The starting design is a helical minibinder of 100 residues: TDQERINDYMQEANELQDEGNYELAVLMFFLAILISREHNDKTMVAQIYNRLATLFSQMGNHELAIWWYMFALDVAEELGDQEMYQDVRDELERIKSQHE

Its target is the protein with UniProt accession Q9ZU90: MKTELEEEEEEEWRSVHEVLLIVLPYLHSLFELLSMIRVSRSLRDAIRDETALWTKLVIEPPLSSRLTDDILSEFSSKSAGKLKTLILRQCLMVTNKGLRRVVDANPLITKIIVPGCSGLTPEGIMECVESLSKNNHKLETLHINGVNGFTKQHLSALYTYLSSEGTIDLEVCPKCDEVRMIPSCSRESCNQKQRKCRGCWLCIPRCAECAVCLVGSDTESQEAACGNDDVLCLECWLVLPKCRFCNKPYCTNHSSRRHEIAITDAASRPSFECEACYYRAGTNPYEVDYQI

Backbone model:
Amino acid sequence: MKTELEEEEEEEWRSVHEVLLIVLPYLHSLFELLSMIRVSRSLRDAIRDETALWTKLVIEPPLSSRLTDDILSEFSSKSAGKLKTLILRQCLMVTNKGLRRVVDANPLITKIIVPGCSGLTPEGIMECVESLSKNNHKLETLHINGVNGFTKQHLSALYTYLSSEGTIDLEVCPKCDEVRMIPSCSRESCNQKQRKCRGCWLCIPRCAECAVCLVGSDTESQEAACGNDDVLCLECWLVLPKCRFCNKPYCTNHSSRRHEIAITDAASRPSFECEACYYRAGTNPYEVDYQI
Amino acid sequence: TDQERINDYMQEANELQDEGNYELAVLMFFLAILISREHNDKTMVAQIYNRLATLFSQMGNHELAIWWYMFALDVAEELGDQEMYQDVRDELERIKSQHE
Repeated sequence: MKTELEEEEEEEWRSVHEVLLIVLPYLHSLFELLSMIRVSRSLRDAIRDETALWTKLVIEPPLSSRLTDDILSEFSSKSAGKLKTLILRQCLMVTNKGLRRVVDANPLITKIIVPGCSGLTPEGIMECVESLSKNNHKLETLHINGVNGFTKQHLSALYTYLSSEGTIDLEVCPKCDEVRMIPSCSRESCNQKQRKCRGCWLCIPRCAECAVCLVGSDTESQEAACGNDDVLCLECWLVLPKCRFCNKPYCTNHSSRRHEIAITDAASRPSFECEACYYRAGTNPYEVDYQI
Repeated sequence: TDQERINDYMQEANELQDEGNYELAVLMFFLAILISREHNDKTMVAQIYNRLATLFSQMGNHELAIWWYMFALDVAEELGDQEMYQDVRDELERIKSQHE
């Protein structure tokens, strides 16, 4: 018969393990998992021992800036070849070689989501997808927006390797005939097909935050702090935090460019300085033109 | 109700943290996060991020504590909750000044 101490330890371990199994499928990123590993040796060991928990690997900012091919291989190896979903957001240091290693070690992958991974090329993506297609395996999802240089030939070839319901986040733009991401527009008039706003970011002026089109405009576009002539619809402009000095907001994707300002008045809203205002003030911060 | 479940998880997590049972405390905080995200309760999410930051600070992992505080600040700024933002910022600056 088990002793009272053994029963208490067994119940505590099973309770931790049971809760861990509930939580792990809902973790958003590797950062959350790595945080748990740092809590205790018991959690670290439980996570290490449960290879089935590693069927989804998500790496996104801030960790994505530190992810090399070798580190990616180390984390993917914890799945023991059972990885099904790979999500790498803005992992600039990952190359075709690093992605190929993961794909070769994980033949069950059905979802590859690599937005903003500019170290990848169309040829590297093609090689990975071709490798996965062996043994009658079909990729279901391929999100490659931000990988430069895709052609119509690449897109056509990629679709031969996907399942019949498989999706790619790029398509041929009906306005410029280039392979681009074509955003959805939530504007009600566009949903009714009375206005054709189907086109890529270069062909259709759009809100940098919500992607609604700004053509035939009942709504004036508003200038964003993001640069590159990015604009916002009025609705997004009104709700986004603004630079203290120029009153321009960043879109959510560029919010990391904010320079936080120390708050000395508890009644003040949190505020920031945009890059343009920050660097303009950096040469003489006390003599920047605060007039108007 | 789901709000009662969140409150129960948070209370249990706080008690476990006070007892030094960090592994169950972290898991209870994440259970509360799951429900809070499902209901788009960003105020609760920010509060839980702040609690996770204090937990890692208590464990001596100040780098993770800073990251969790920064996540809480991001959500508080999105909400426009100046009191929450200032409270989290004060804790973040305290941790940074103690470990320079």

Binder helix 2 lays Leu27, Phe30 and Leu31 against a hydrophobic patch that includes target Val19, Val23 and Met36. From binder helix 4, Leu64, Trp67, Trp68 and Phe71 gather around target Phe31. All structures and outcomes here are computed predictions, untested by experiment.

Each variant is compared with the baseline, the best design so far. Residues belong to the binder unless marked as the target's.

## Variant 1

Q: Asn21 has no steady target contact, Leu27 meets target Val16, Val19, Leu20 and Met36, and Phe30 meets target Val23, Leu27, Glu32 and Met36. Would Asn21Trp, Leu27Ile and Phe30Tyr be a step backward?

A: Yes, predicted binding worsens greatly, and the baseline stays. No reliable pose emerges. The hydrophobic patch may reject altered branching or an added hydroxyl, but no single mutation can be blamed.

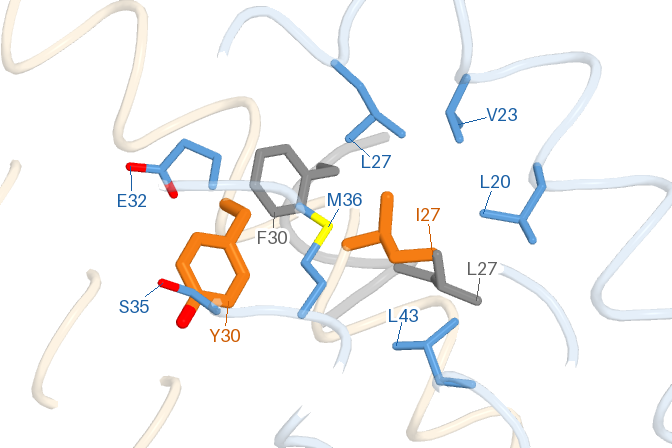
Leu27Ile and Phe30Tyr near target Leu20, Val23 and Met36, with old side chains gray, new ones orange and target residues blue. Each close-up shows one of several predicted models, with close polar atoms joined by dashes; the description keeps to bonds found in a majority of the models.

## Variant 2

Q: Leu24 touches target Val16, Glu63 pairs with target Arg66, Tyr85 hydrogen-bonds to target Glu260, and Gln86 has no steady partner. What would you anticipate from Leu24Trp, Glu63Arg, Tyr85Lys and Gln86Asp?

A: A large predicted decline, so all are dropped. The binder cannot be placed with confidence. Crowding by tryptophan and repulsion between arginines are both possible causes.

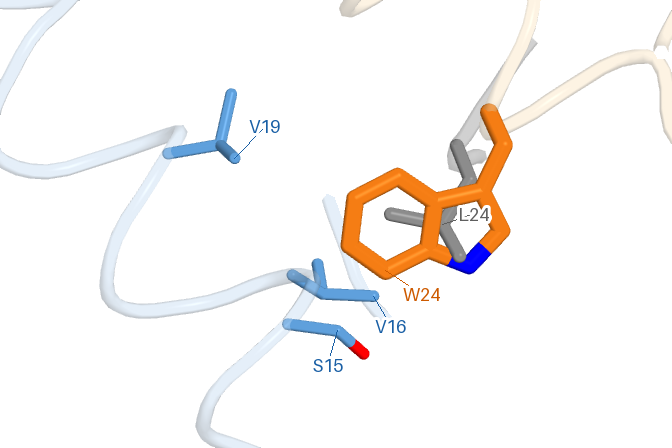
Leu24Trp beside target Ser15, Val16 and Val19.

## Variant 3

Q: Leu34 rests on target Tyr26, Glu77 grazes target Arg258, and Tyr85 hydrogen-bonds to target Glu260; Met70 and Met84 lack steady contacts. Is the combination Leu34Phe, Met70Leu, Glu77Thr, Met84Thr and Tyr85Ile affinity-enhancing, affinity-reducing or affinity-neutral?

A: Affinity-enhancing in the prediction, and it becomes the baseline. Phe34 reaches target Val23 as well as Tyr26, Thr77 makes a backbone hydrogen bond with target Arg258, and Ile85 lies against target Glu260. The larger ring may fill the hydrophobic patch better, though its contribution is not isolated.

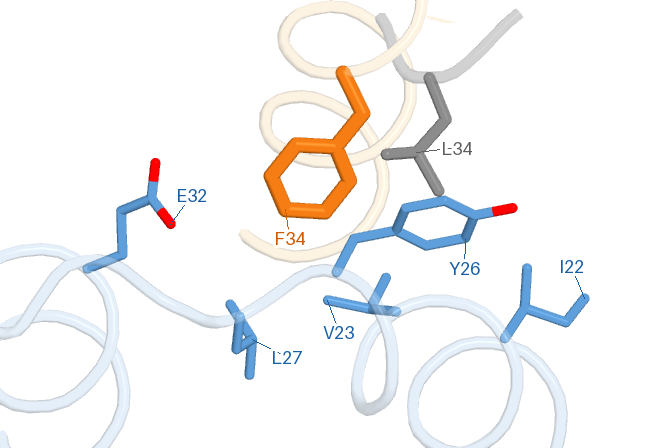
Leu34Phe near target Val23, Tyr26 and Leu27.

## Variant 4

Q: In this baseline, neither Glu63 nor Leu70 of helix 4 steadily touches the target. How does binding compare after Glu63Asp and Leu70Arg?

A: It is predicted to be about the same, and neither is kept. Asp63 forms a salt bridge with target Arg38, while Arg70 approaches the like-charged target Arg66. Attraction and repulsion may cancel.

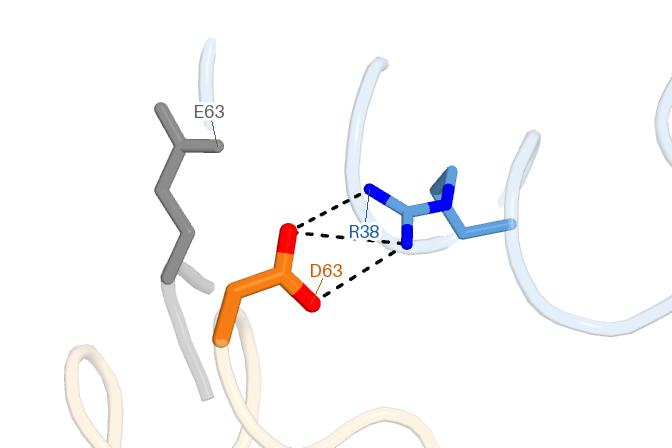
Glu63Asp beside target Arg38.

## Variant 5

Q: Leu64 sits against target Phe31 and Arg38, while Leu70 has no steady partner. Up, down or flat: where do Leu64Ile and Leu70Arg take binding?

A: Slightly up, as modelled, and both enter the baseline. Ile64 meets target Ser35 and Arg38, Arg70 makes no lasting contact, and Asn61 gains a hydrogen bond to the backbone of target Arg38. A small local resettling may explain the gain.

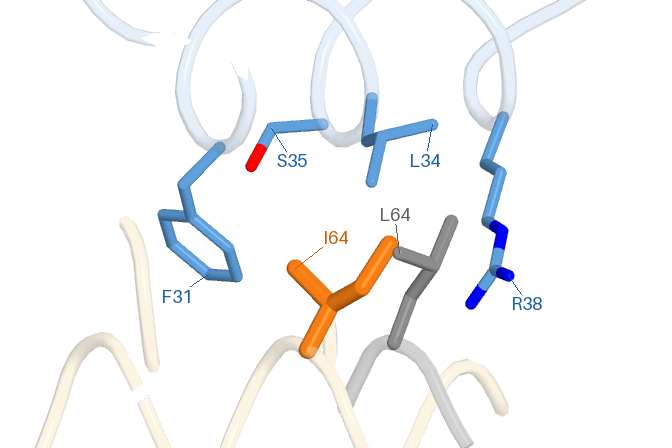
Leu64Ile among target Phe31, Leu34, Ser35 and Arg38.

## Variant 6

Q: Ile64 touches target Ser35 and Arg38; Asp74, further along helix 4, has no steady contact. Do Ile64Leu and Asp74Tyr cost any binding?

A: No real cost; predicted binding holds, and the baseline stays. Leu64 trades target Ser35 for Phe31, Tyr74 reaches target Pro61 and Pro62, and Asn61 loses its hydrogen bond. The gains and losses may balance.

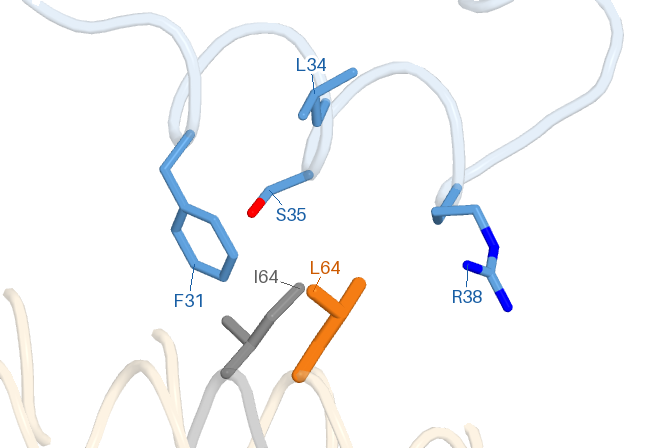
Ile64Leu with target Phe31, Ser35 and Arg38.

## Variant 7

Q: Ile64 still meets target Ser35 and Arg38, and Thr77 in helix 4 has a backbone hydrogen bond with target Arg258. Would Ile64Leu with Thr77Asp be a step backward?

A: No, the prediction is more like standing still, and the pair is set aside. Leu64 adds target Phe31, and Asp77 forms a salt bridge with target Arg258, while Asn61 again loses its bond. The charge pair may barely repay the cost of shedding water.

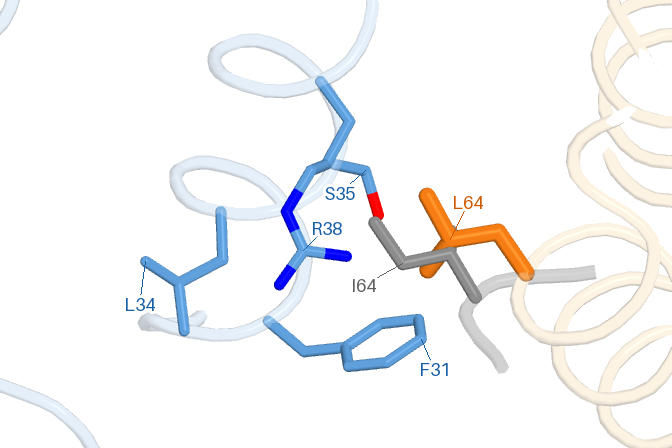
Ile64Leu near target Phe31, Leu34 and Arg38.

## Variant 8

Q: Ile33 in helix 2 has no steady contact, and Ile64 lies against target Ser35 and Arg38. What would you expect from Ile33Met with Ile64Leu?

A: Essentially no change in computed binding, so the baseline stands. Leu64 meets target Phe31 and Arg38. Met33 only brushes target Glu32, probably too lightly to matter.

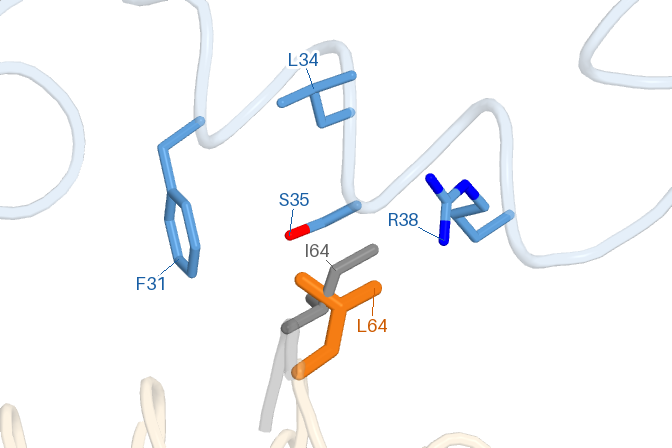
Ile64Leu beside target Phe31, Ser35 and Arg38.

## Variant 9

Q: Ile6 in helix 1 has no steady contact, unlike Ile64 on target Ser35 and Arg38. Does Ile6Ala with Ile64Leu enhance affinity, reduce it or leave it alone?

A: It slightly enhances predicted affinity and becomes the baseline. Leu64 spans target Phe31, Ser35 and Arg38, Leu27 gains target Leu43, and Ala6 stays out of contact. Ile64Leu was part of three neutral variants, so an indirect effect of Ala6 is possible, but the contacts do not settle it.

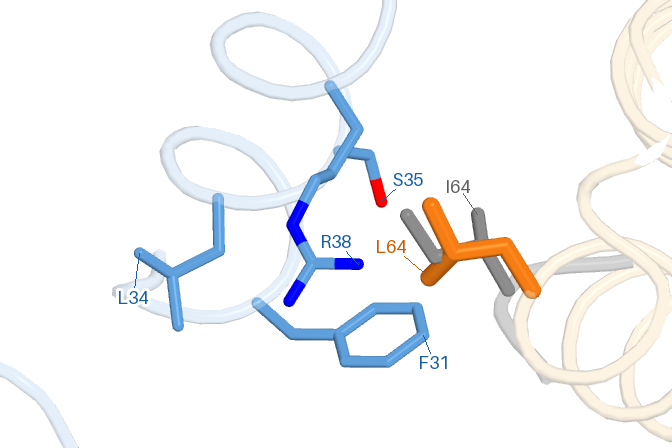
Ile64Leu among target Phe31, Leu34, Ser35 and Arg38.

## Variant 10

Q: Ala6 has no target partner, and Met28 in helix 2 now only grazes target Val19. How does the variant with Ala6Ile and Met28Ala bind compared with the baseline?

A: More weakly, by prediction, and it is discarded. Neither new residue holds a contact. Leu27 loses target Val16 and Leu43, and Glu63 loses its salt bridge with target Arg66. Met28 may support neighbouring packing, although reversing position 6 could also contribute.

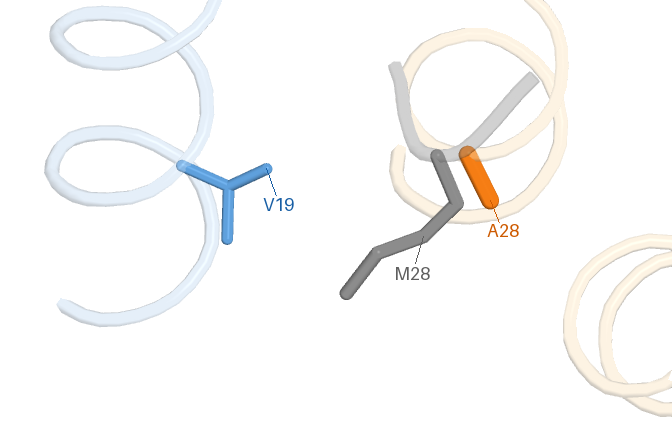
Met28Ala beside target Val19.

## Variant 11

Q: Tyr22 brushes target Val39, Leu64 spans target Phe31, Ser35 and Arg38, Arg70 lacks a steady partner, and Phe71 meets target Phe31 and Pro62. With Tyr22Trp, Leu64Asn, Arg70Trp and Phe71Val, is binding up, down or flat?

A: Down in the prediction, so none is kept. Trp22 still only brushes target Val39, Trp70 meets target Arg66, and Val71 meets target Pro62 and Leu63. Asn64 makes only glancing contacts. Thinner hydrophobic cover over target Phe31, from both positions 64 and 71, is a plausible cause.

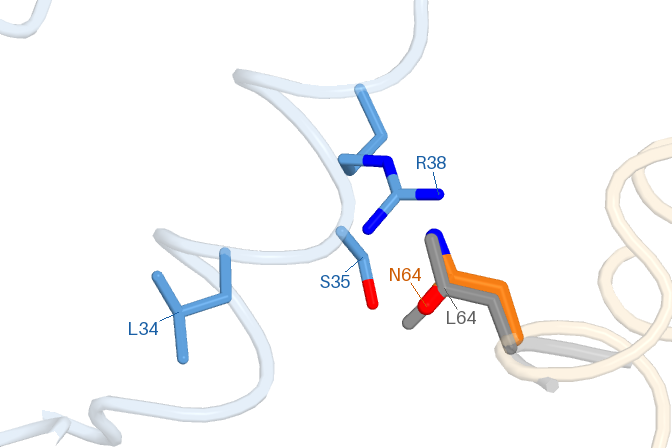
Leu64Asn near target Leu34, Ser35 and Arg38, with the old binder laid onto the new pose.

## Variant 12

Q: Ala6 and the helix 3 residues Met44, Val45, Ile48 and Leu55 all lack steady target contacts. Do Ala6Ile, Met44Leu, Val45Glu, Ile48Ala and Leu55Ala cost anything in binding?

A: No, predicted binding improves, and all five enter the baseline. None contacts the target steadily, yet Glu23 gains target Val39, Leu31 gains target Tyr26, and Phe34 gains target Glu32. Repacking within the binder may present helix 2 more favorably.

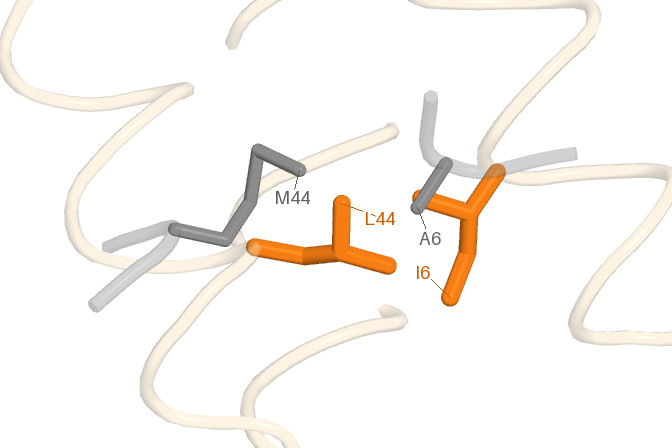
Ala6Ile and Met44Leu, with no target residue close enough to draw.

## Variant 13

Q: Trp68 lies against target Phe31, Glu32 and Ser35, and hydrogen-bonds to that serine. Would Trp68Glu set the binder back?

A: Yes, predicted binding worsens sharply, and Trp68 stays. No trustworthy pose is found. The mutation probably strips away important aromatic packing and puts a negative charge near target Glu32.

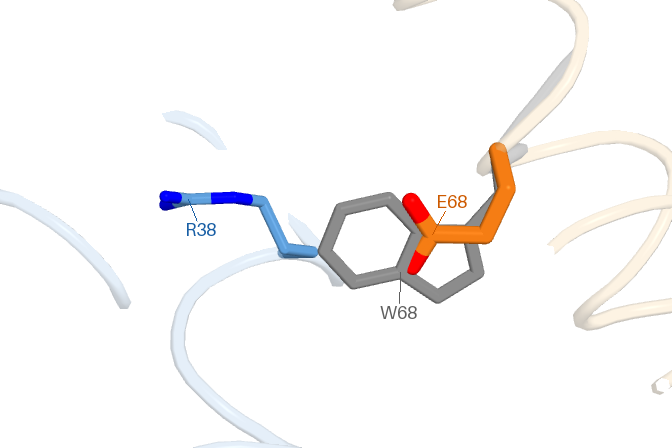
Trp68Glu with target Arg38, the old binder laid onto the new pose.

## Variant 14

Q: The loop residue Asn61 grazes target Arg38, and Leu64 meets target Phe31, Ser35 and Arg38. What would you anticipate from Asn61Glu with Leu64Phe?

A: Essentially no predicted change, and the baseline stays. Glu61 forms a salt bridge with target Arg38, and Phe64 adds target Leu34. Glu23 meanwhile loses target Val16, Val39 and Ser40, which may offset those gains.

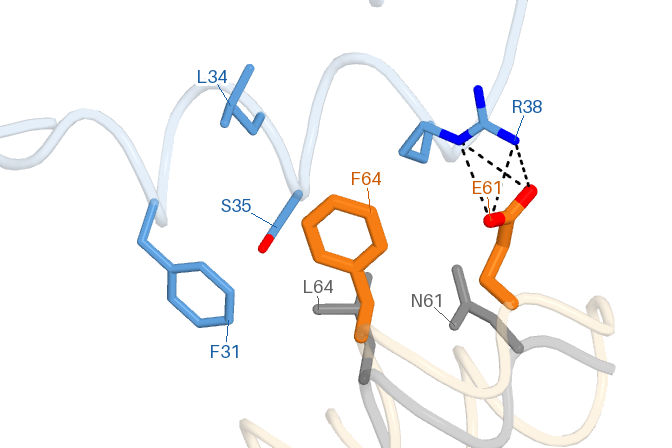
Leu64Phe and Asn61Glu near target Phe31, Leu34 and Arg38.

## Variant 15

Q: Leu64 covers target Phe31, Ser35 and Arg38, while Trp67 meets target Phe31 and Pro62. Is Leu64Phe with Trp67Tyr affinity-enhancing, affinity-reducing or affinity-neutral?

A: Affinity-reducing, as computed, and both are dropped. Phe64 again adds target Leu34. Tyr67 keeps target Phe31 and hydrogen-bonds to target Arg66, but loses target Pro62. Since Phe64 was tolerated in the previous variant, the smaller ring at 67 is the likelier cause.

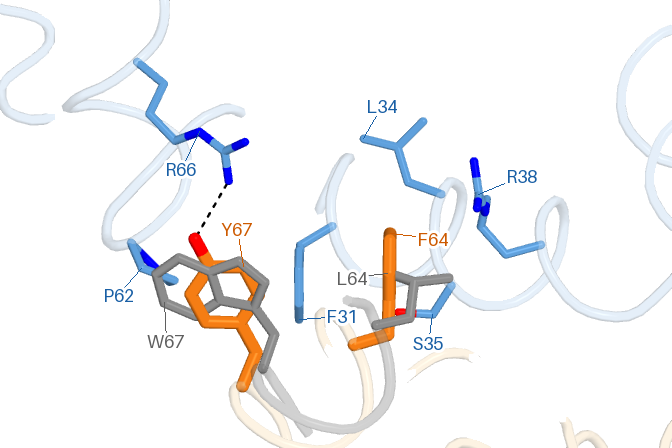
Leu64Phe and Trp67Tyr near target Phe31, Arg38, Pro62 and Arg66.

## Variant 16

Q: Asn61 makes only light contact with target Arg38. How does Asn61Glu alone bind compared with the baseline?

A: About as well, by prediction, and it is not adopted. Glu61 again forms the salt bridge, while Leu31 loses target Tyr26 and Phe34 loses target Met36. The new charge pair seems to bring little net benefit.

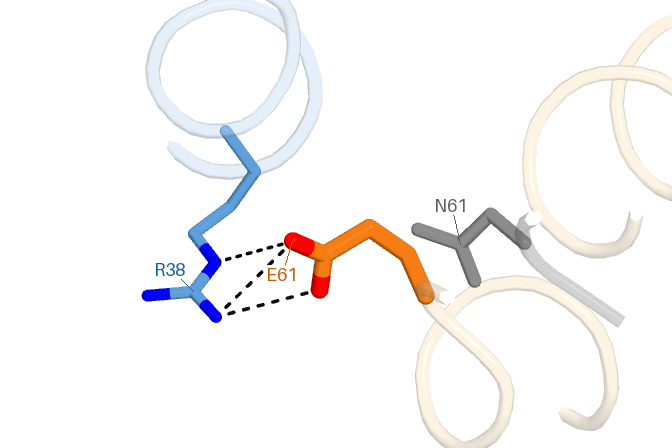
Asn61Glu beside target Arg38.

## What the target wants

The best design is variant 12, predicted to bind far better than the start: TDQERINDYMQEANELQDEGNYELAVLMFFLAIFISREHNDKTLEAQAYNRLATAFSQMGNHELAIWWYRFALDVATELGDQETIQDVRDELERIKSQHE

It carries Leu34Phe, Met44Leu, Val45Glu, Ile48Ala, Leu55Ala, Met70Arg, Glu77Thr, Met84Thr and Tyr85Ile. Its modelled interface is moderately confident.

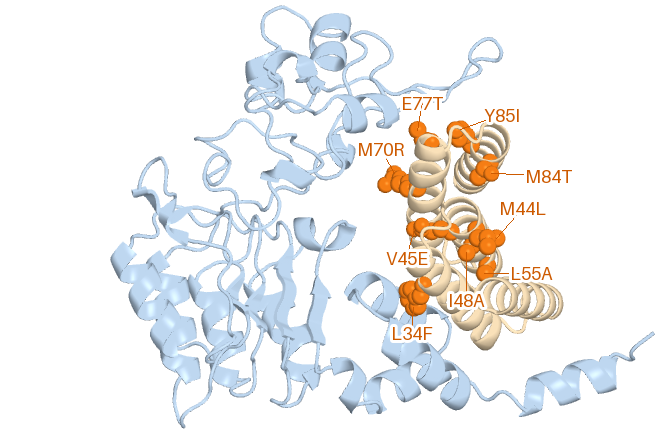
The whole final complex, with the target pale blue, the binder pale orange and side chains that differ from the start as orange spheres.

The predictions favor two hydrophobic clusters. On helix 2, aliphatic Leu24, Leu27 and Leu31 join aromatic Phe30 and Phe34 to cover the patch around target Val19, Val23, Tyr26 and Met36. At its edges, Glu23 hydrogen-bonds to target Ser40 and Arg37 pairs with target Glu32. On helix 4, aromatic Trp67, Trp68 and Phe71 surround target Phe31, with the clearest evidence for Trp68. Position 64 accepts leucine, isoleucine or phenylalanine. Changes away from the interface can also help, perhaps by positioning these clusters.

The predictions disfavor glutamate at 68. With less certainty, because the mutations came in groups, they also disfavor a polar residue at 64, smaller side chains at 28, 67 or 71, charge reversal at 63, and disturbing Leu24, Leu27 or Phe30. Variants that add salt bridges to target Arg38 or Arg258 show no clear predicted gain, so preserving hydrophobic fit comes first.